# Editing a minibinder against a DUF2188 protein

The target is a bacterial DUF2188 domain-containing protein.

Target sequence: MPKRDYHVVPRNKQWAIQKEGKDRASSLHRTQKDASNEGRRLAKKNQTALVIHRCDGRIRDSHSYENNPHPPKDRKH

Starting binder: QRVRVYPPANWLKKVASREFREAYRVALRLLRRGRPDLIVKTKFGATVALTPRGVATVTFDNDAYLFIRLD

This is the structural model for those sequences.
Amino acid sequence: MPKRDYHVVPRNKQWAIQKEGKDRASSLHRTQKDASNEGRRLAKKNQTALVIHRCDGRIRDSHSYENNPHPPKDRKH
Amino acid sequence: QRVRVYPPANWLKKVASREFREAYRVALRLLRRGRPDLIVKTKFGATVALTPRGVATVTFDNDAYLFIRLD
Repeated sequence: MPKRDYHVVPRNKQWAIQKEGKDRASSLHRTQKDASNEGRRLAKKNQTALVIHRCDGRIRDSHSYENNPHPPKDRKH
Repeated sequence: QRVRVYPPANWLKKVASREFREAYRVALRLLRRGRPDLIVKTKFGATVALTPRGVATVTFDNDAYLFIRLD
């Protein structure tokens, strides 16, 4: 099954992190920078991709973590 | 058919069948051509953009999103 990506999309004058196939945004942020930072953390953790959208619908940027970064460290296990 | 659609639970209830069918047709066209960074506006104001990941993102306003992949 292909992994589901995270998207940073405009929503209600804020920026949402939306995982493909989920009903709710993972979180809402006041700035794209803040949403992109948290989206990057989630995409790395889940070893999937982050896609950043512009307000006009164009794709601003896209980053894949499927074969690069290790998941965030879990020092206990 | 090898198309997967990833809507929010209530997305399909928010969009008229005509608007959905047109956006879906546009998304399939973009996905089959494989041209990232393309953006198309439909007759009903939806925005369709193909990502470099092979996902078509359909936006019907700021609050409604649909993600479409080919298998």

Nothing here is measured experimentally: the structures and binding effects are all computational predictions.

## 1. N10L

How does N10L alter the way the binder recognises the target? Predicted recognition improves.

The starting binder cannot be placed reliably on the target, whereas this variant can. Yet L10, in the binder's first helix, makes no consistent target contact, so any benefit is presumably indirect. The variant becomes the reference, the design that subsequent edits build on and are compared with.

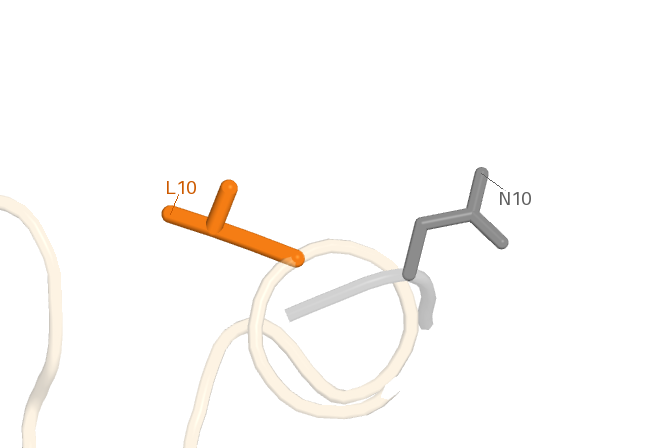
N10L has no target residue near enough to draw; close-ups show old side chains in gray, new ones in orange and target residues in blue. In every panel, a dashed line is a polar contact in that particular model; some don't hold up in repeat predictions, and the text doesn't count them.

## 2. I39P, T59M and D63R

Is the variant with I39P, T59M and D63R expected to keep, gain or lose binding? It is likely to keep it.

Binder P39 rests against target R58, as I39 does. Binder T59 sits against target G57, while M59 only grazes target C55, D56 and G57. Binder R63 touches target N12 but lacks D63's hydrogen bond to that residue's backbone. Meanwhile, binder Y65 takes over from A64 at target V9 and P10, and binder F67 reaches target E20. Gains may offset losses, and the reference stays.

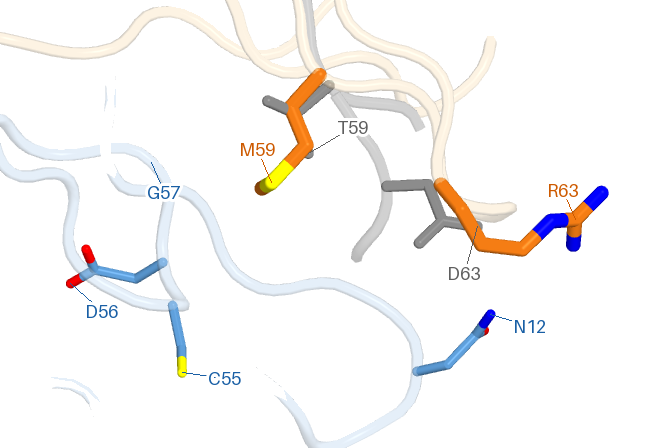
D63R and T59M beside target N12, C55, D56 and G57, with the old binder overlaid on the new pose.

## 3. L50V

Is the L50V variant a weaker or stronger partner for the target? Weaker, the prediction suggests.

L50, in the binder's second strand, has no persistent target contact. V50 brushes target I59, and binder R69 gains a salt bridge to target D5. These gains do not explain the decline; perhaps leucine supports the binder's own fold better. L50 is retained.

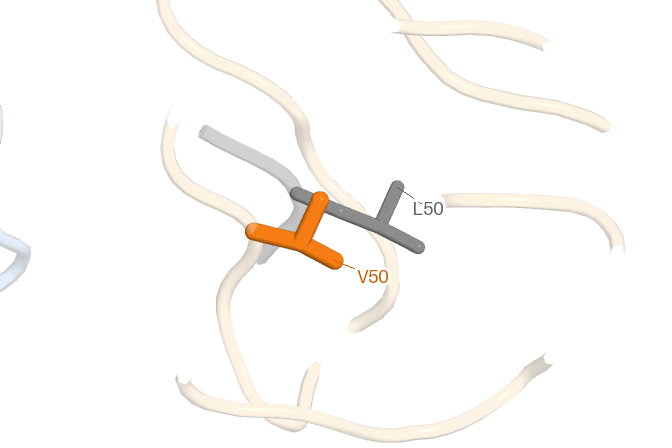
L50V, with no target residue close enough to show.

## 4. Y6N, P8A and F67I

Do Y6N, P8A and F67I leave binding increased, decreased or unchanged? Predicted binding is greatly decreased.

In the reference, the binder's first-strand Y6 lies against target G21 and its loop residue P8 against target D23, while its F67 has no consistent partner. The variant has no reliable placement. Losing the first two contacts could matter, but no edit can be singled out, and none is kept.

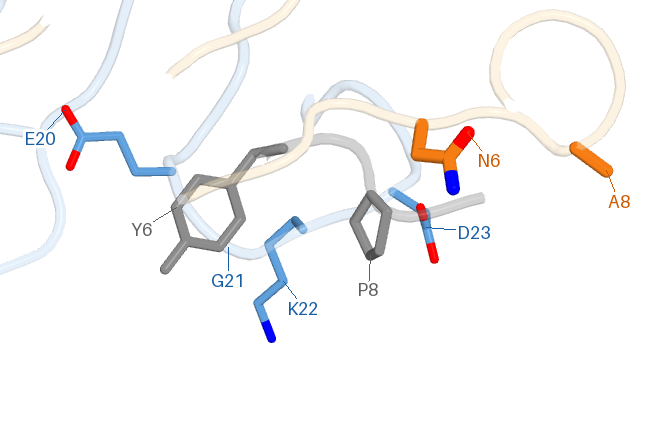
Y6N and P8A near target E20, G21, K22 and D23, with the variant overlaid on the earlier pose.

## 5. A49D

How does A49D alter recognition of the target? Predicted recognition worsens sharply.

A49, in the binder's second strand, only skims target G57. With aspartate there, no dependable binding arrangement emerges. The added charge may be hard to accommodate among this reference's surrounding residues. The reference stands.

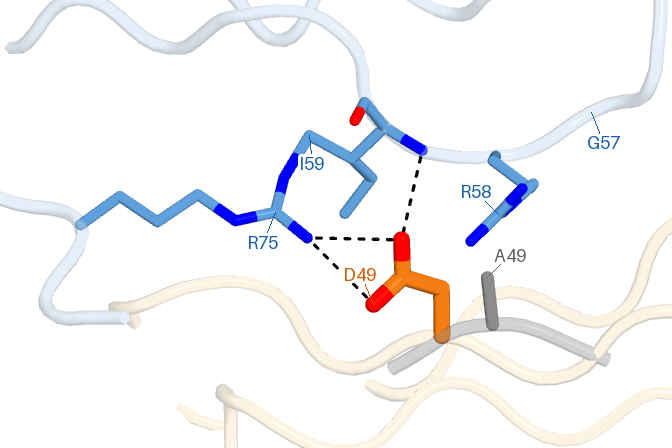
A49D with target G57, R58, I59 and R75.

## 6. T47V, A49D and Y65I

Should the variant with T47V, A49D and Y65I keep, gain or lose binding? It is predicted to gain binding.

The binder shifts on the target. Where its T47 grazes target D56 and G57, V47 nestles against target R58. Binder D49 now meets target I59 and hydrogen-bonds to its backbone. In the binder's fourth strand, I65 reaches target V9, whereas Y65 has no lasting contact.

Binder P52 and V55 also pick up target S62 and E20, respectively, while binder R53 leaves target A49 and binder A64 leaves target V9 and P10. Since A49D alone fares badly, one or both companion edits probably let the aspartate find a suitable partner. All three enter the reference.

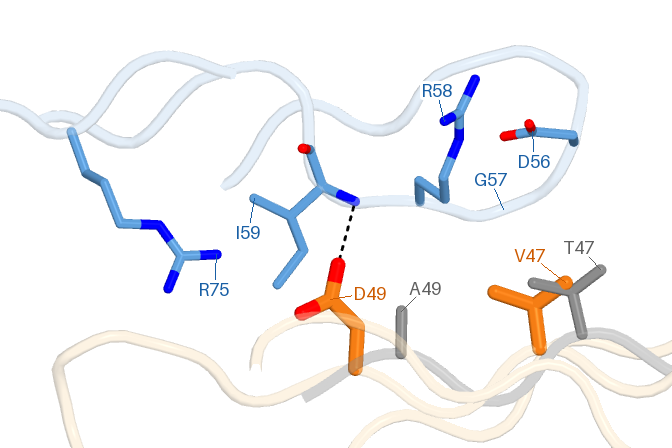
T47V and A49D with target D56, G57, R58, I59 and R75.

## 7. V47W

Does V47W make the binder a weaker or stronger partner? Much weaker, by prediction.

Both side chains lie against target R58, and binder T59 gains a hydrogen bond to the backbone of target G57. The contacts therefore leave the drop unexplained, although tryptophan may be too bulky for this strand position. V47 stays.

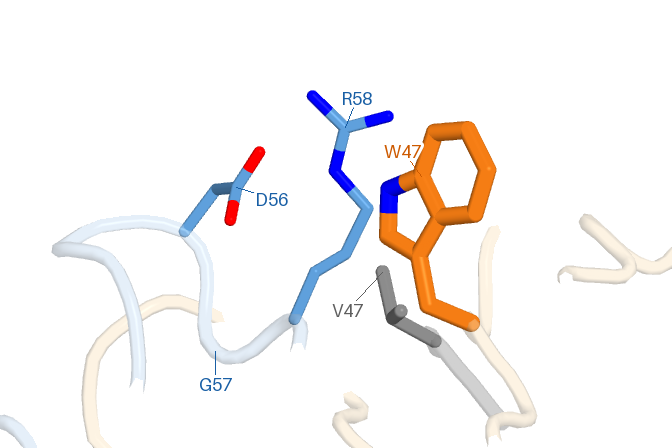
V47W with target D56, G57 and R58.

## 8. T59R

Is binding increased, decreased or unchanged by T59R? Computed binding is greatly decreased.

In the binder's third strand, R59 keeps threonine's contact with target G57 and adds target P10. Binder Y6 gains a hydrogen bond to target R4, and binder V47 reaches target G57. More contact is evidently not enough. Since long, neutral methionine is tolerated within variant 2, arginine's charge may matter more than its length. The edit is dropped.

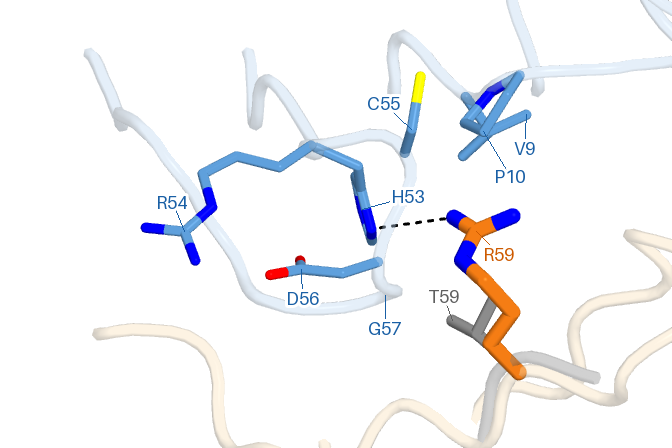
T59R with target V9, P10, H53, R54, C55, D56 and G57.

## 9. P7R

How does P7R change the binder's recognition of the target? Modelled recognition improves.

Binder loop residue P7 touches target D23, whereas R7 has no consistent partner. Binder R69 gains contact with target P2, but binder R35 approaches target R58, bringing positive charges together. These mixed changes offer no clear explanation. P7R joins the reference.

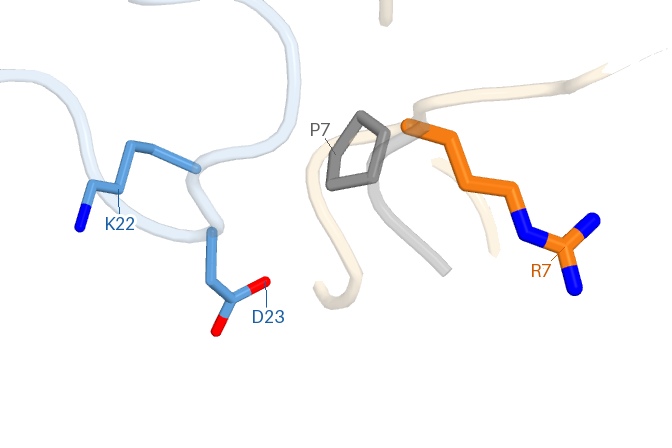
P7R with target K22 and D23.

## 10. T57V

Is the T57V variant expected to keep, gain or lose binding? It is likely to lose a great deal.

T57, in the binder's third strand, sits against target H53; with V57, the binder cannot be positioned with confidence. Valine is similar in shape but replaces a hydroxyl with a methyl, suggesting that polarity matters here, even though no hydrogen bond to the target is seen. T57 is kept.

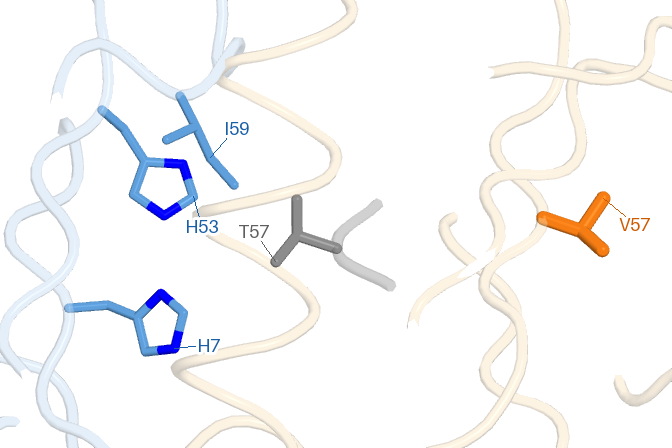
T57V near target H7, H53 and I59, with the variant overlaid on the earlier pose.

## 11. D63E

Is the D63E variant a weaker or stronger partner? It is predicted to be weaker.

D63, in the binder's fourth strand, fits against target P10 and R11 and hydrogen-bonds to the backbone of target N12. E63 keeps the last two interactions but loses P10. With the charge unchanged, the extra methylene probably spoils the fit. Binder R35 moves away from target R58, without rescuing the variant. D63 stays.

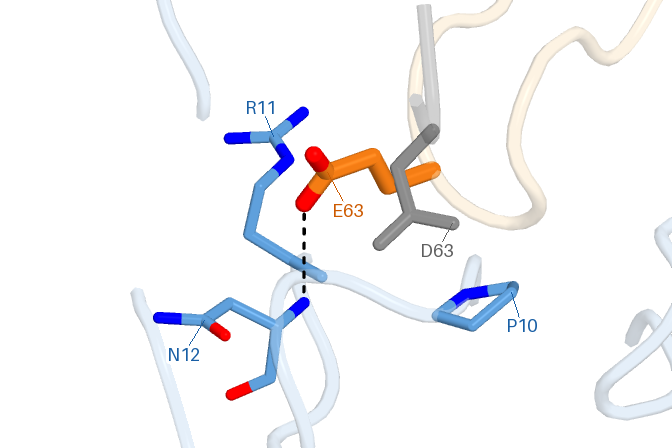
D63E with target P10, R11 and N12.

## 12. T59H, D63W and F67Y

Do T59H, D63W and F67Y increase binding, decrease it or leave it unchanged? They are predicted to decrease it greatly.

In the reference, binder T59 meets target G57, binder D63 meets target P10, R11 and N12, and binder F67 meets target H7, Q18 and E20. Enlarging all three leaves no trustworthy placement. Crowding is plausible, but the edits' effects cannot be separated, and none is carried forward.

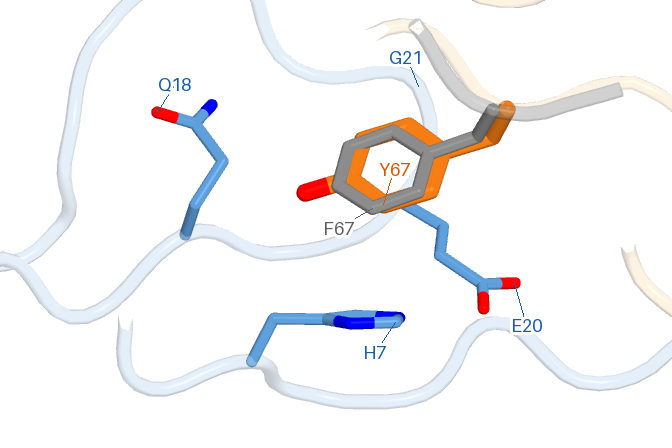
F67Y with target H7, Q18, E20 and G21.

## 13. D63I

How does D63I affect recognition of the target? Predicted recognition becomes far worse.

Binder I63 only brushes target P10 and R11, and its side chain cannot replace aspartate's hydrogen bond to target N12. Binder R35 again leaves target R58. Position 63 seems to favor polarity, which also fits glutamate's smaller penalty and the tolerance of arginine within variant 2. The reference is unchanged.

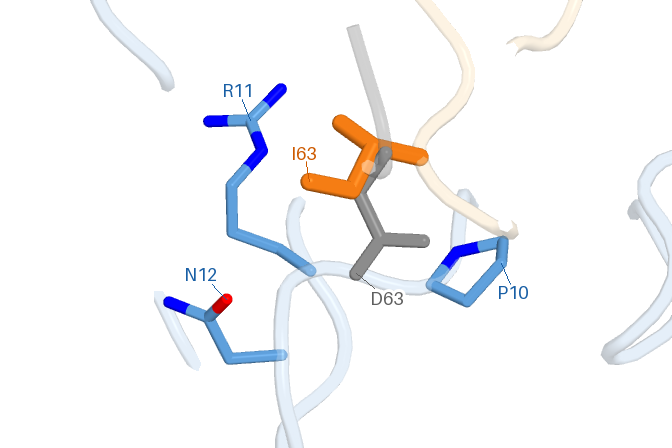
D63I with target P10, R11 and N12.

## 14. A9F, W11L and V55R

Should the variant with A9F, W11L and V55R keep, gain or lose binding? A large loss is expected.

In the binder's first helix, A9 grazes target D23 and W11 has no regular target contact; its third-strand V55 rests against target E20. The variant finds no convincing placement, although arginine might seem a natural partner for that glutamate. Altered helix packing or bulk at position 55 could be responsible. All three edits are discarded.

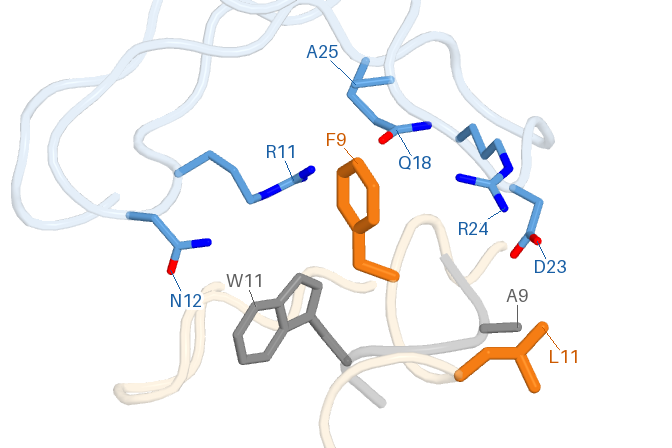
A9F and W11L near target R11, N12, Q18, D23, R24 and A25, with the variant overlaid on the earlier pose.

## 15. F67H

Is the F67H variant a weaker or stronger partner? Far weaker, according to the prediction.

F67, in the binder's fourth strand, lies across target H7, Q18 and E20, while H67 holds none of these contacts. The binder shifts, its D63 loses target P10, and its R35 leaves target R58. Histidine's smaller, more polar ring probably covers this patch poorly. F67 is retained.

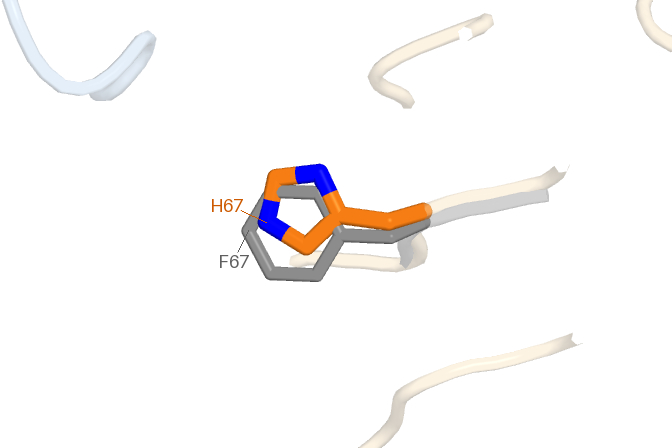
F67H, with the old binder overlaid on the new pose and no target residue near enough to draw.

## 16. I39A

Is binding increased, decreased or unchanged by I39A? Predicted binding is essentially unchanged.

Binder loop position 39 touches target R58 with either side chain, as it does with proline in variant 2, so isoleucine's bulk seems dispensable. Binder R35 separates from target R58 with no evident benefit. The reference keeps I39.

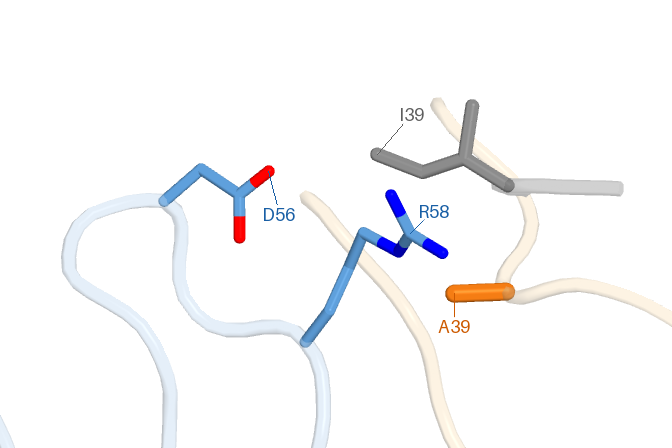
I39A with target D56 and R58.

## What the target wants from a binder

The best design is variant 9, carrying P7R, N10L, T47V, A49D and Y65I. It is predicted to bind far better than the starting design, through a confidently modelled interface.

Final binder: QRVRVYRPALWLKKVASREFREAYRVALRLLRRGRPDLIVKTKFGAVVDLTPRGVATVTFDNDAILFIRLD

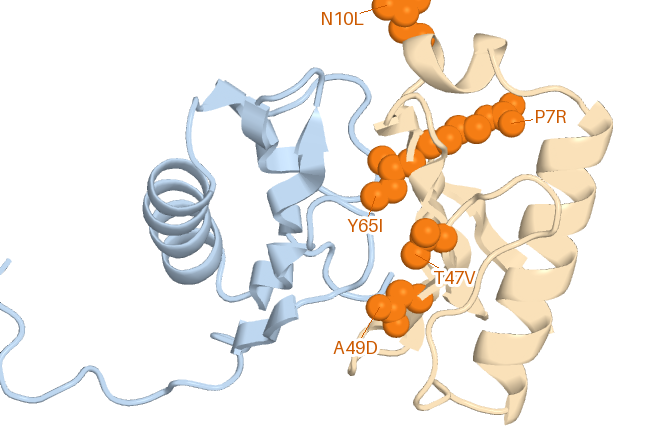
The final complex, with the target pale blue, the binder pale orange and side chains that differ from the start as orange spheres.

The predictions favor an interface carried largely by the binder's strands. Single edits support compact V47 against target R58, hydroxyl-bearing T57 against target H53 and uncharged T59 against target G57. They also support short, polar D63 at target P10, R11 and N12, and the nonpolar ring of F67 across target H7, Q18 and E20.

In the final model, binder D49 hydrogen-bonds to the backbone of target I59 and forms a salt bridge with target R58, though it is favored only when introduced alongside V47 and I65. Binder R53 forms salt bridges with target D5 and E66, a role no edit tests directly. Binder L10 and R7 appear to help indirectly, and position 39 tolerates a smaller side chain.

On the binder, the predictions disfavor tryptophan at 47, valine at 50 or 57, arginine at 59, glutamate or isoleucine at 63, and histidine at 67. Even conservative edits, or edits that add contacts, can lower predicted binding.